Biochemist: The target is the pilus assembly protein FimV from Chromobacteriaceae: MAGYYALRFFWKKVRYTKPCQRGIDPVGEAEVFLAYGRTRDAVRVLKDSLRDNPDDLPAKVTLLRAYSSECNREAYCLLARDVQSQVQGQPVWHTIQENGRRLAPQDPLFEIKL

The starting design is an antibody Fv: VH: QVQLQESGPGLVKPSETLSLTCTVSGFSIKNDYWHWVRQAPGKGLEWLGVIDYTGSTVYNTPFTSRLTISVDTSKNQFSLKLSSVTAADTAVYYCARLSIVGPAHWGQGTLVTVSS VL: EIVLTQSPDFQSVTPKEKVTITCRASQSVIFFLHWYQQKPDQSPKLLIKHASTLLSGIPSRFSGSGSGTDFTLTINSLEAEDAATYYCQQSFSYPITFGQGTKLEIK

How does it sit?

Structural biologist: Every structure and binding outcome here is computed rather than measured. Numbering is sequential along each chain; binder residues carry VH or VL, and unprefixed residues are the target's. VH covers R22, I24, D25, V32 and Y36, with VH Y33 hydrogen-bonding to E29. VL sets mostly aromatic side chains against a largely hydrophobic surface including A35, L57, P58 and V61.

Biochemist: VH F27 rests on R22, VL I30 on V92, and VL F92 on R65, with a backbone hydrogen bond. Do VH F27T, VL I30V and VL F92P make association less stable?

Structural biologist: Yes, far less stable in the prediction, with no reliable pose. Proline may distort the backbone that holds R65.

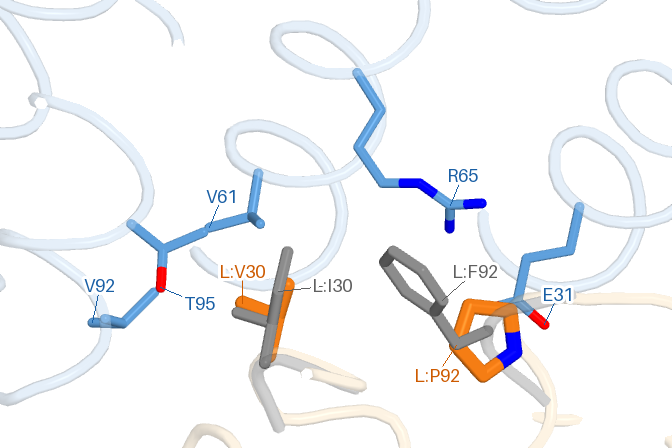
VL I30V and VL F92P overlaid on the starting pose near V61, R65 and V92, with old side chains gray, new ones orange and target residues blue. These views use one predicted model apiece and draw its polar contacts as dashes; a bond that most other predictions lack is treated as absent in the text.

Biochemist: VH V50 grazes Y36, VL S28 has no steady partner, and VL Y94 lies against V32 and A35. What's the outcome of VH V50L, VL S28Y and VL Y94P?

Structural biologist: A large predicted reduction in binding. Placement is uncertain, but losing the ring over V32 and A35 could contribute.

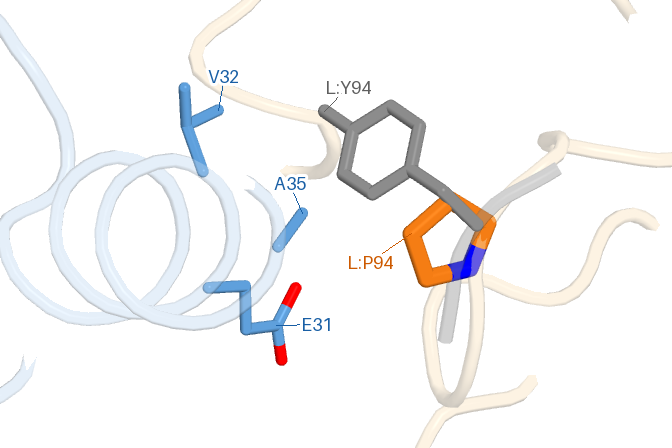
VL Y94P beside target E31, V32 and A35.

Biochemist: VH S56 has a backbone hydrogen bond with Y36, and VL H50 meets P58. Suppose VH S56Y and VL H50Q accompany VL Y94M, over V32 and A35. What happens?

Structural biologist: Binding is expected to weaken greatly. No clear pose emerges; tyrosine might crowd Y36.

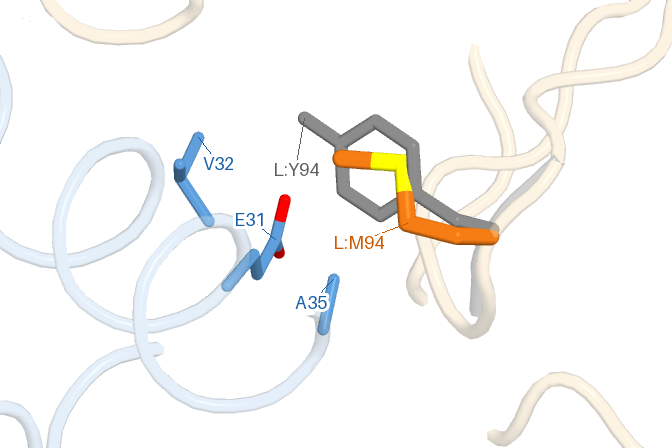
VL Y94M overlaid on the starting pose near target V32 and A35.

Biochemist: VH N31 contacts R22, VH V58 contacts Y36, and VL H50 contacts P58. With VH N31V, VH V58L and VL H50M, is the complex more or less stable?

Structural biologist: Much less stable, as modelled. The geometry is unresolved, though two polar side chains turning greasy may suit this charged neighborhood poorly.

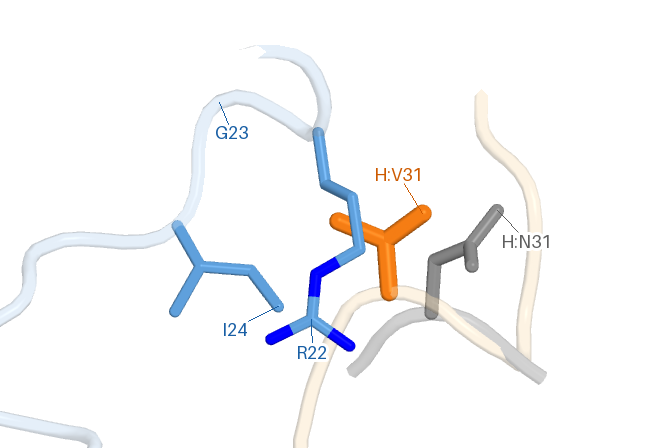
VH N31V overlaid on the starting pose near target R22 and I24.

Biochemist: VL F32 lies against E31 and V61. Does VL F32K, with VH N31Q by R22 and VL F92Y by R65, destabilize association?

Structural biologist: Yes, severely in the prediction. Lysine might seem a match for E31, but no dependable pose supports that pairing.

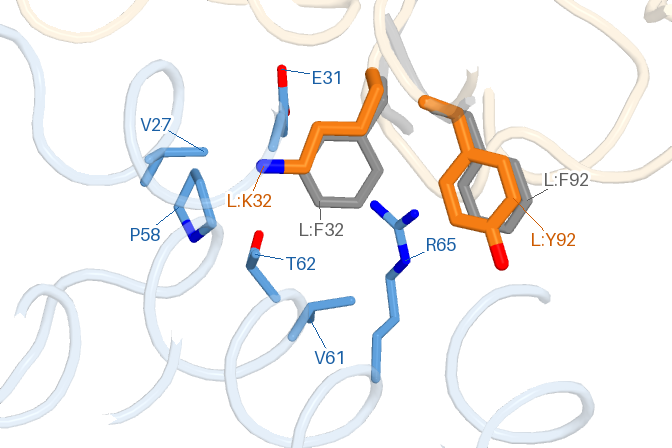
VL F92Y and VL F32K overlaid on the starting pose near target E31, V61 and R65.

Biochemist: VH Y33 bonds to E29 and touches V32. What comes of VH Y33I, with VL I30Q by V92 and VL F32N by E31 and V61?

Structural biologist: A large computed loss, without a settled pose. Isoleucine cannot replace tyrosine's hydrogen bond, and the amides probably cover the valines poorly.

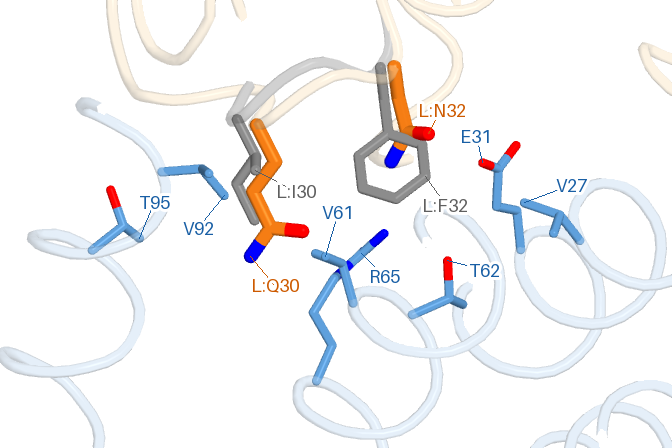
VL F32N and VL I30Q overlaid on the starting pose near target E31, V61 and V92.

Biochemist: VH D52 brushes Y36 and R38. Suppose VH D52N joins VH N31D by R22 and VL Y94F over V32 and A35?

Structural biologist: Predicted binding weakens sharply. These swaps roughly preserve shape, and without a trustworthy pose the cause is unclear.

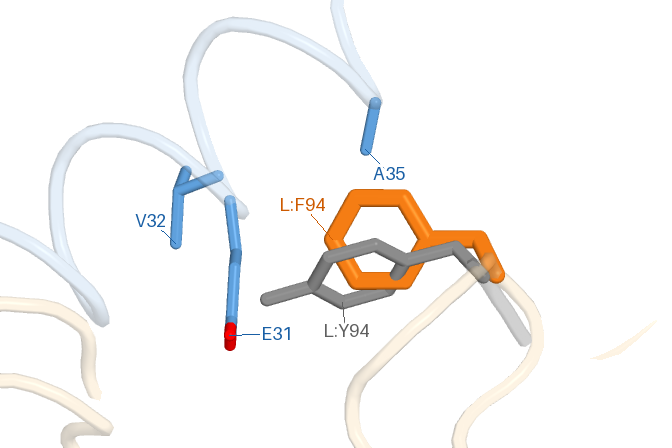
VL Y94F overlaid on the starting pose near target V32 and A35.

Biochemist: VH I100 rests on D25, which VH V101 skims. With VH I100T and VH V101P, plus VH D52V near Y36 and R38, is the complex more or less stable?

Structural biologist: Far less stable, by prediction. The mutant cannot be placed reliably; proline may bend CDR-H3 unfavorably.

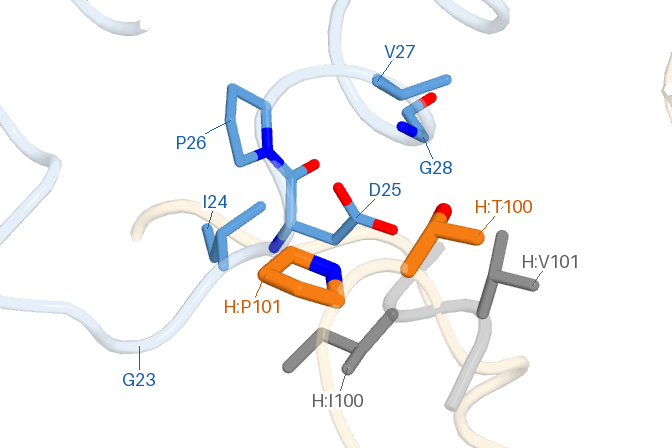
VH I100T and VH V101P overlaid on the starting pose near target G23 and D25.

Biochemist: VL S91 just reaches E31. Does VL S91K, with VH F27Y by R22 and VH V58W by Y36, make association less stable?

Structural biologist: Yes, much less in the model. Contacts are uncertain, but all three side chains grow, so crowding is plausible.

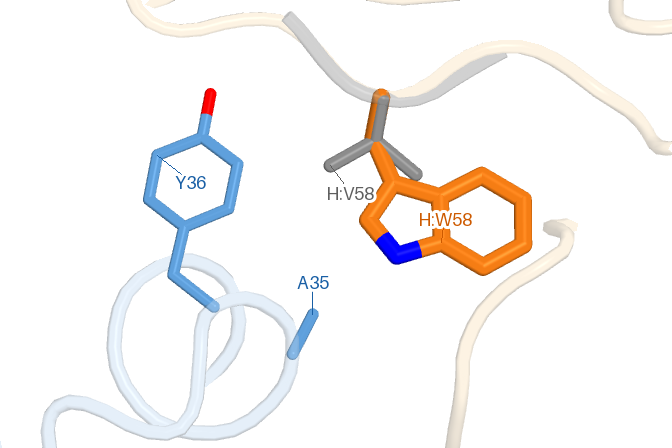
VH V58W overlaid on the starting pose near target A35 and Y36.

Biochemist: VH K30 has no consistent contact. What's the outcome of VH K30V, with VL S91L by E31 and VL Y94D over V32 and A35?

Structural biologist: A steep predicted reduction, with no convincing pose. Aspartate could both lose packing and repel E31.

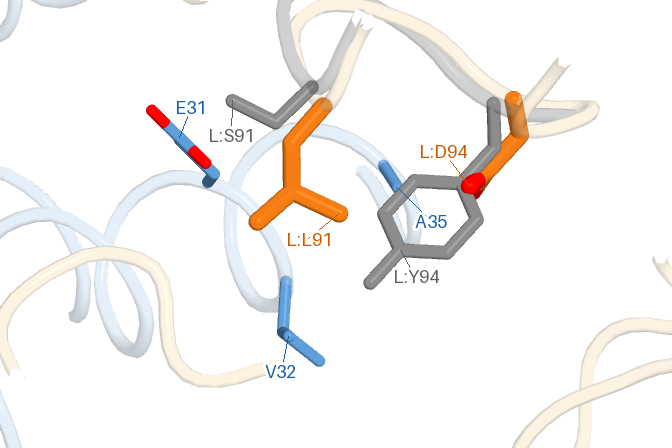
VL Y94D and VL S91L overlaid on the starting pose near target E31, V32 and A35.

Biochemist: VH R97 grazes R22 and G23. Suppose VH R97Q comes with VL F32Y by E31 and V61, and VL Y94F over V32 and A35?

Structural biologist: Binding is expected to weaken, though less drastically. The pose is again doubtful, leaving the loss unexplained. The starting design remains the current lead.

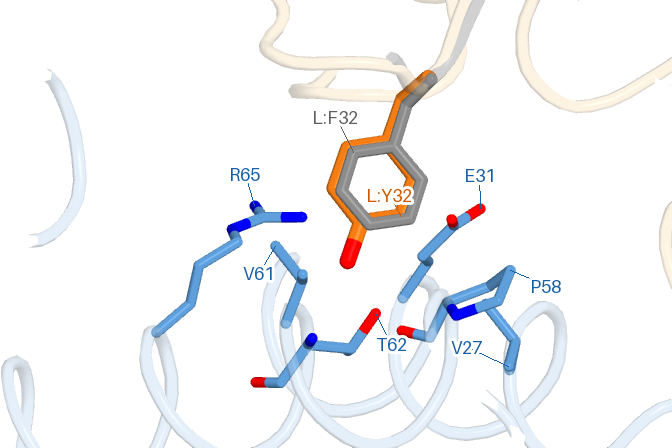
VL F32Y overlaid on the starting pose near target E31 and V61.

Biochemist: With VH S56T at Y36, VL F32N at E31 and V61, and VL F92Q at R65, is the complex more or less stable?

Structural biologist: Far less stable, as computed. No pose is secure; removing two rings probably strips packing around V61 and R65.

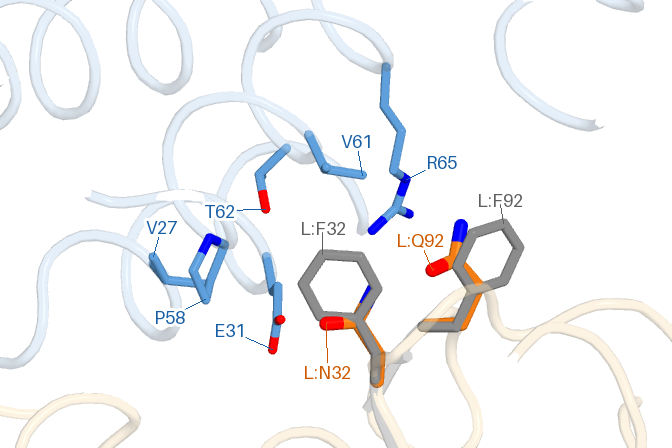
VL F32N and VL F92Q overlaid on the starting pose near target E31, V61 and R65.

Biochemist: VH S99 skims D25 and G28, VH V101 skims D25, and VL F92 holds R65. Do VH S99N, VH V101S and VL F92W destabilize association?

Structural biologist: No, predicted association becomes far more stable, and this mutant is now the current lead. VH N99 makes a backbone-to-backbone hydrogen bond with D25, touches G28 and bonds to its backbone. VH S101 pairs backbones with G23. VL W92 keeps the R65 contacts and adds V61. Polar loop contacts and a broader ring may both help, but their shares are inseparable.

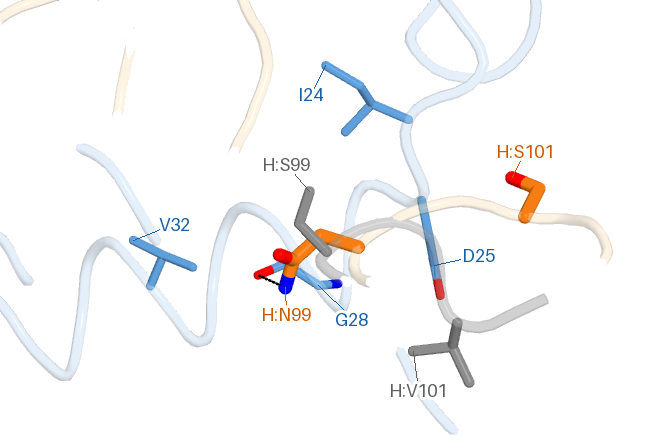
VH S99N and VH V101S beside target I24, D25 and G28.

Biochemist: In that lead, VH I100 touches G23, VL S28 brushes T95, and VL F32 covers V27, P58 and V61. What's the outcome of VH I100T, VL S28E and VL F32A?

Structural biologist: A predicted improvement, so these swaps join the current lead. VL E28 rests against T95 and hydrogen-bonds to it. VH T100 only skims G23 through D25, and VL A32 grazes E31. Elsewhere, VL H50 gains a hydrogen bond to D25 and contact with V27, and VL W92 reaches T62, while VH D52 loses a hydrogen bond to Y36. The small alanine may let its neighbors settle closer.

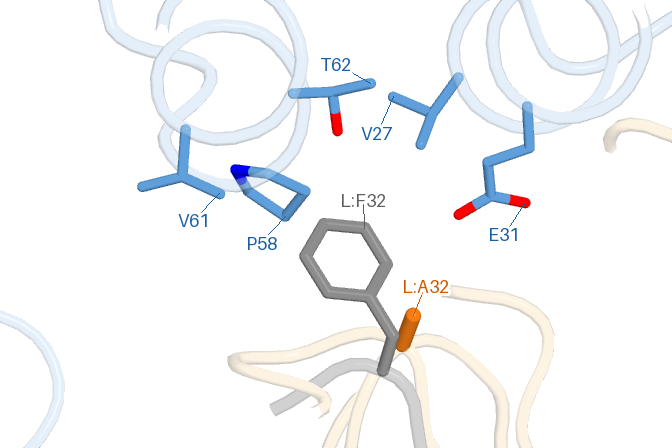
VL F32A beside target V27, E31, P58 and V61.

Biochemist: VH Y33 holds E29 and V32, VL F31 covers L57, P58 and V61, and VL S93 brushes R65. Suppose VH Y33R, VL F31W and VL S93T go in?

Structural biologist: Modelled binding weakens greatly, with no reliable placement. Arginine may not reproduce tyrosine's fit despite complementing E29's charge, and tryptophan may overfill its patch.

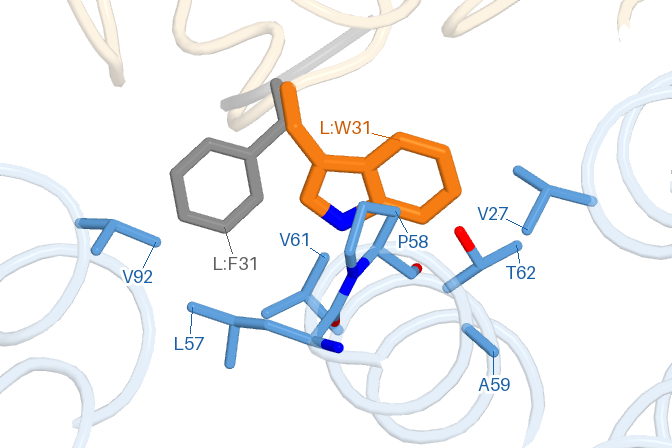
VL F31W overlaid on the lead's pose near target L57, P58 and V61.

Biochemist: VH N99 bonds to D25, VH S101 to G23, and VL W92 spans V61, T62 and R65. With the reversions VH N99S, VH S101V and VL W92F, is the complex more or less stable?

Structural biologist: Less stable, by prediction. VH S99 keeps the D25 backbone bond, but VH V101 loses G23 and VL F92 retains only R65. That suggests the latter two positions matter more here.

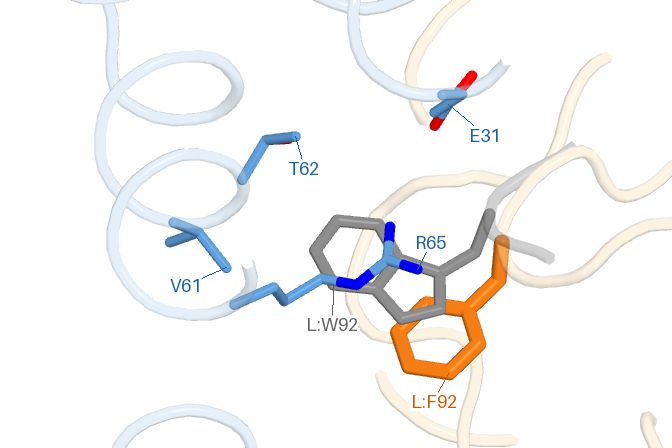
VL W92F beside target V61, T62 and R65.

Biochemist: VH N99 pairs with D25, VL I30 touches V61, V92 and T95, and VL Y94 covers E31, V32 and A35. Do VH N99L, VL I30T and VL Y94D make association less stable?

Structural biologist: Yes, far less in the prediction. VH L99 loses the backbone bond, VL T30 loses T95, and VL D94 keeps only A35. VH Y33 and VH V50 gain contacts with Y36, while VH N31 releases R22 and VH D32 releases I24. The binder may be shifting as its hold loosens.

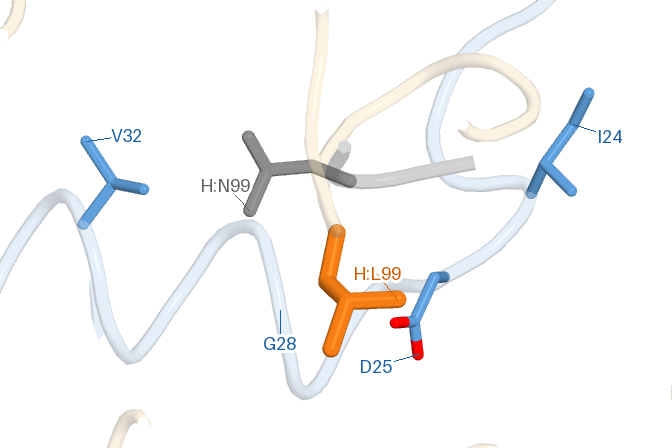
VH N99L beside target I24, D25 and G28.

Biochemist: Which design comes out best overall?

Structural biologist: The one carrying VH S99N, VH I100T, VH V101S, VL S28E, VL F32A and VL F92W. It has a confidently modelled interface and is predicted to bind far better than the start: VH: QVQLQESGPGLVKPSETLSLTCTVSGFSIKNDYWHWVRQAPGKGLEWLGVIDYTGSTVYNTPFTSRLTISVDTSKNQFSLKLSSVTAADTAVYYCARLNTSGPAHWGQGTLVTVSS VL: EIVLTQSPDFQSVTPKEKVTITCRASQEVIFALHWYQQKPDQSPKLLIKHASTLLSGIPSRFSGSGSGTDFTLTINSLEAEDAATYYCQQSWSYPITFGQGTKLEIK

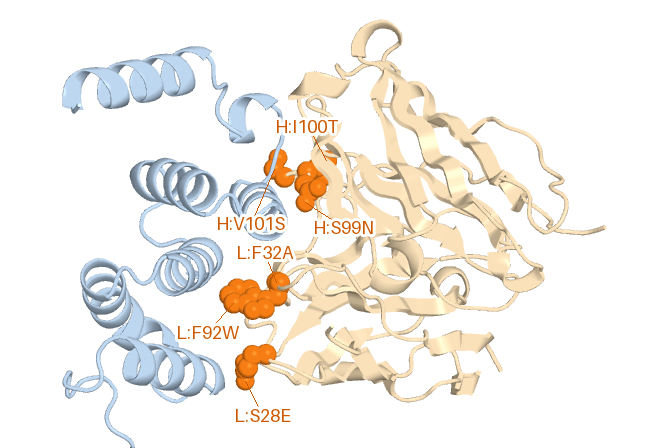
The final complex, with the target pale blue, the binder pale orange and side chains differing from the start as orange spheres.

Biochemist: What does this target want from a binder?

Structural biologist: The predictions favor aromatic cover on its helices: VH Y33 at E29 and V32, VL F31 at L57, P58 and V61, VL W92 at V61, T62 and R65, and VL Y94 at V32 and A35. Compact VH S56 and VH V58 flank Y36, and aliphatic VL I30 covers V92.

Along the R22 to D25 stretch, they favor polar partners: VH N31 and VH R97 bond to R22, VH S101 to G23, and VH N99 and VL H50 to D25, which also forms a salt bridge with VL K49. VL E28 adds a hydrogen bond at T95, and VL position 32 can be small, at least alongside VL W92.

They discourage proline in the third CDR loops, new positive charges near E29 and E31, and replacing VL Y94. Those cautions are tentative because every swap comes with companions: VH I100T appears in both a losing and a winning mutant.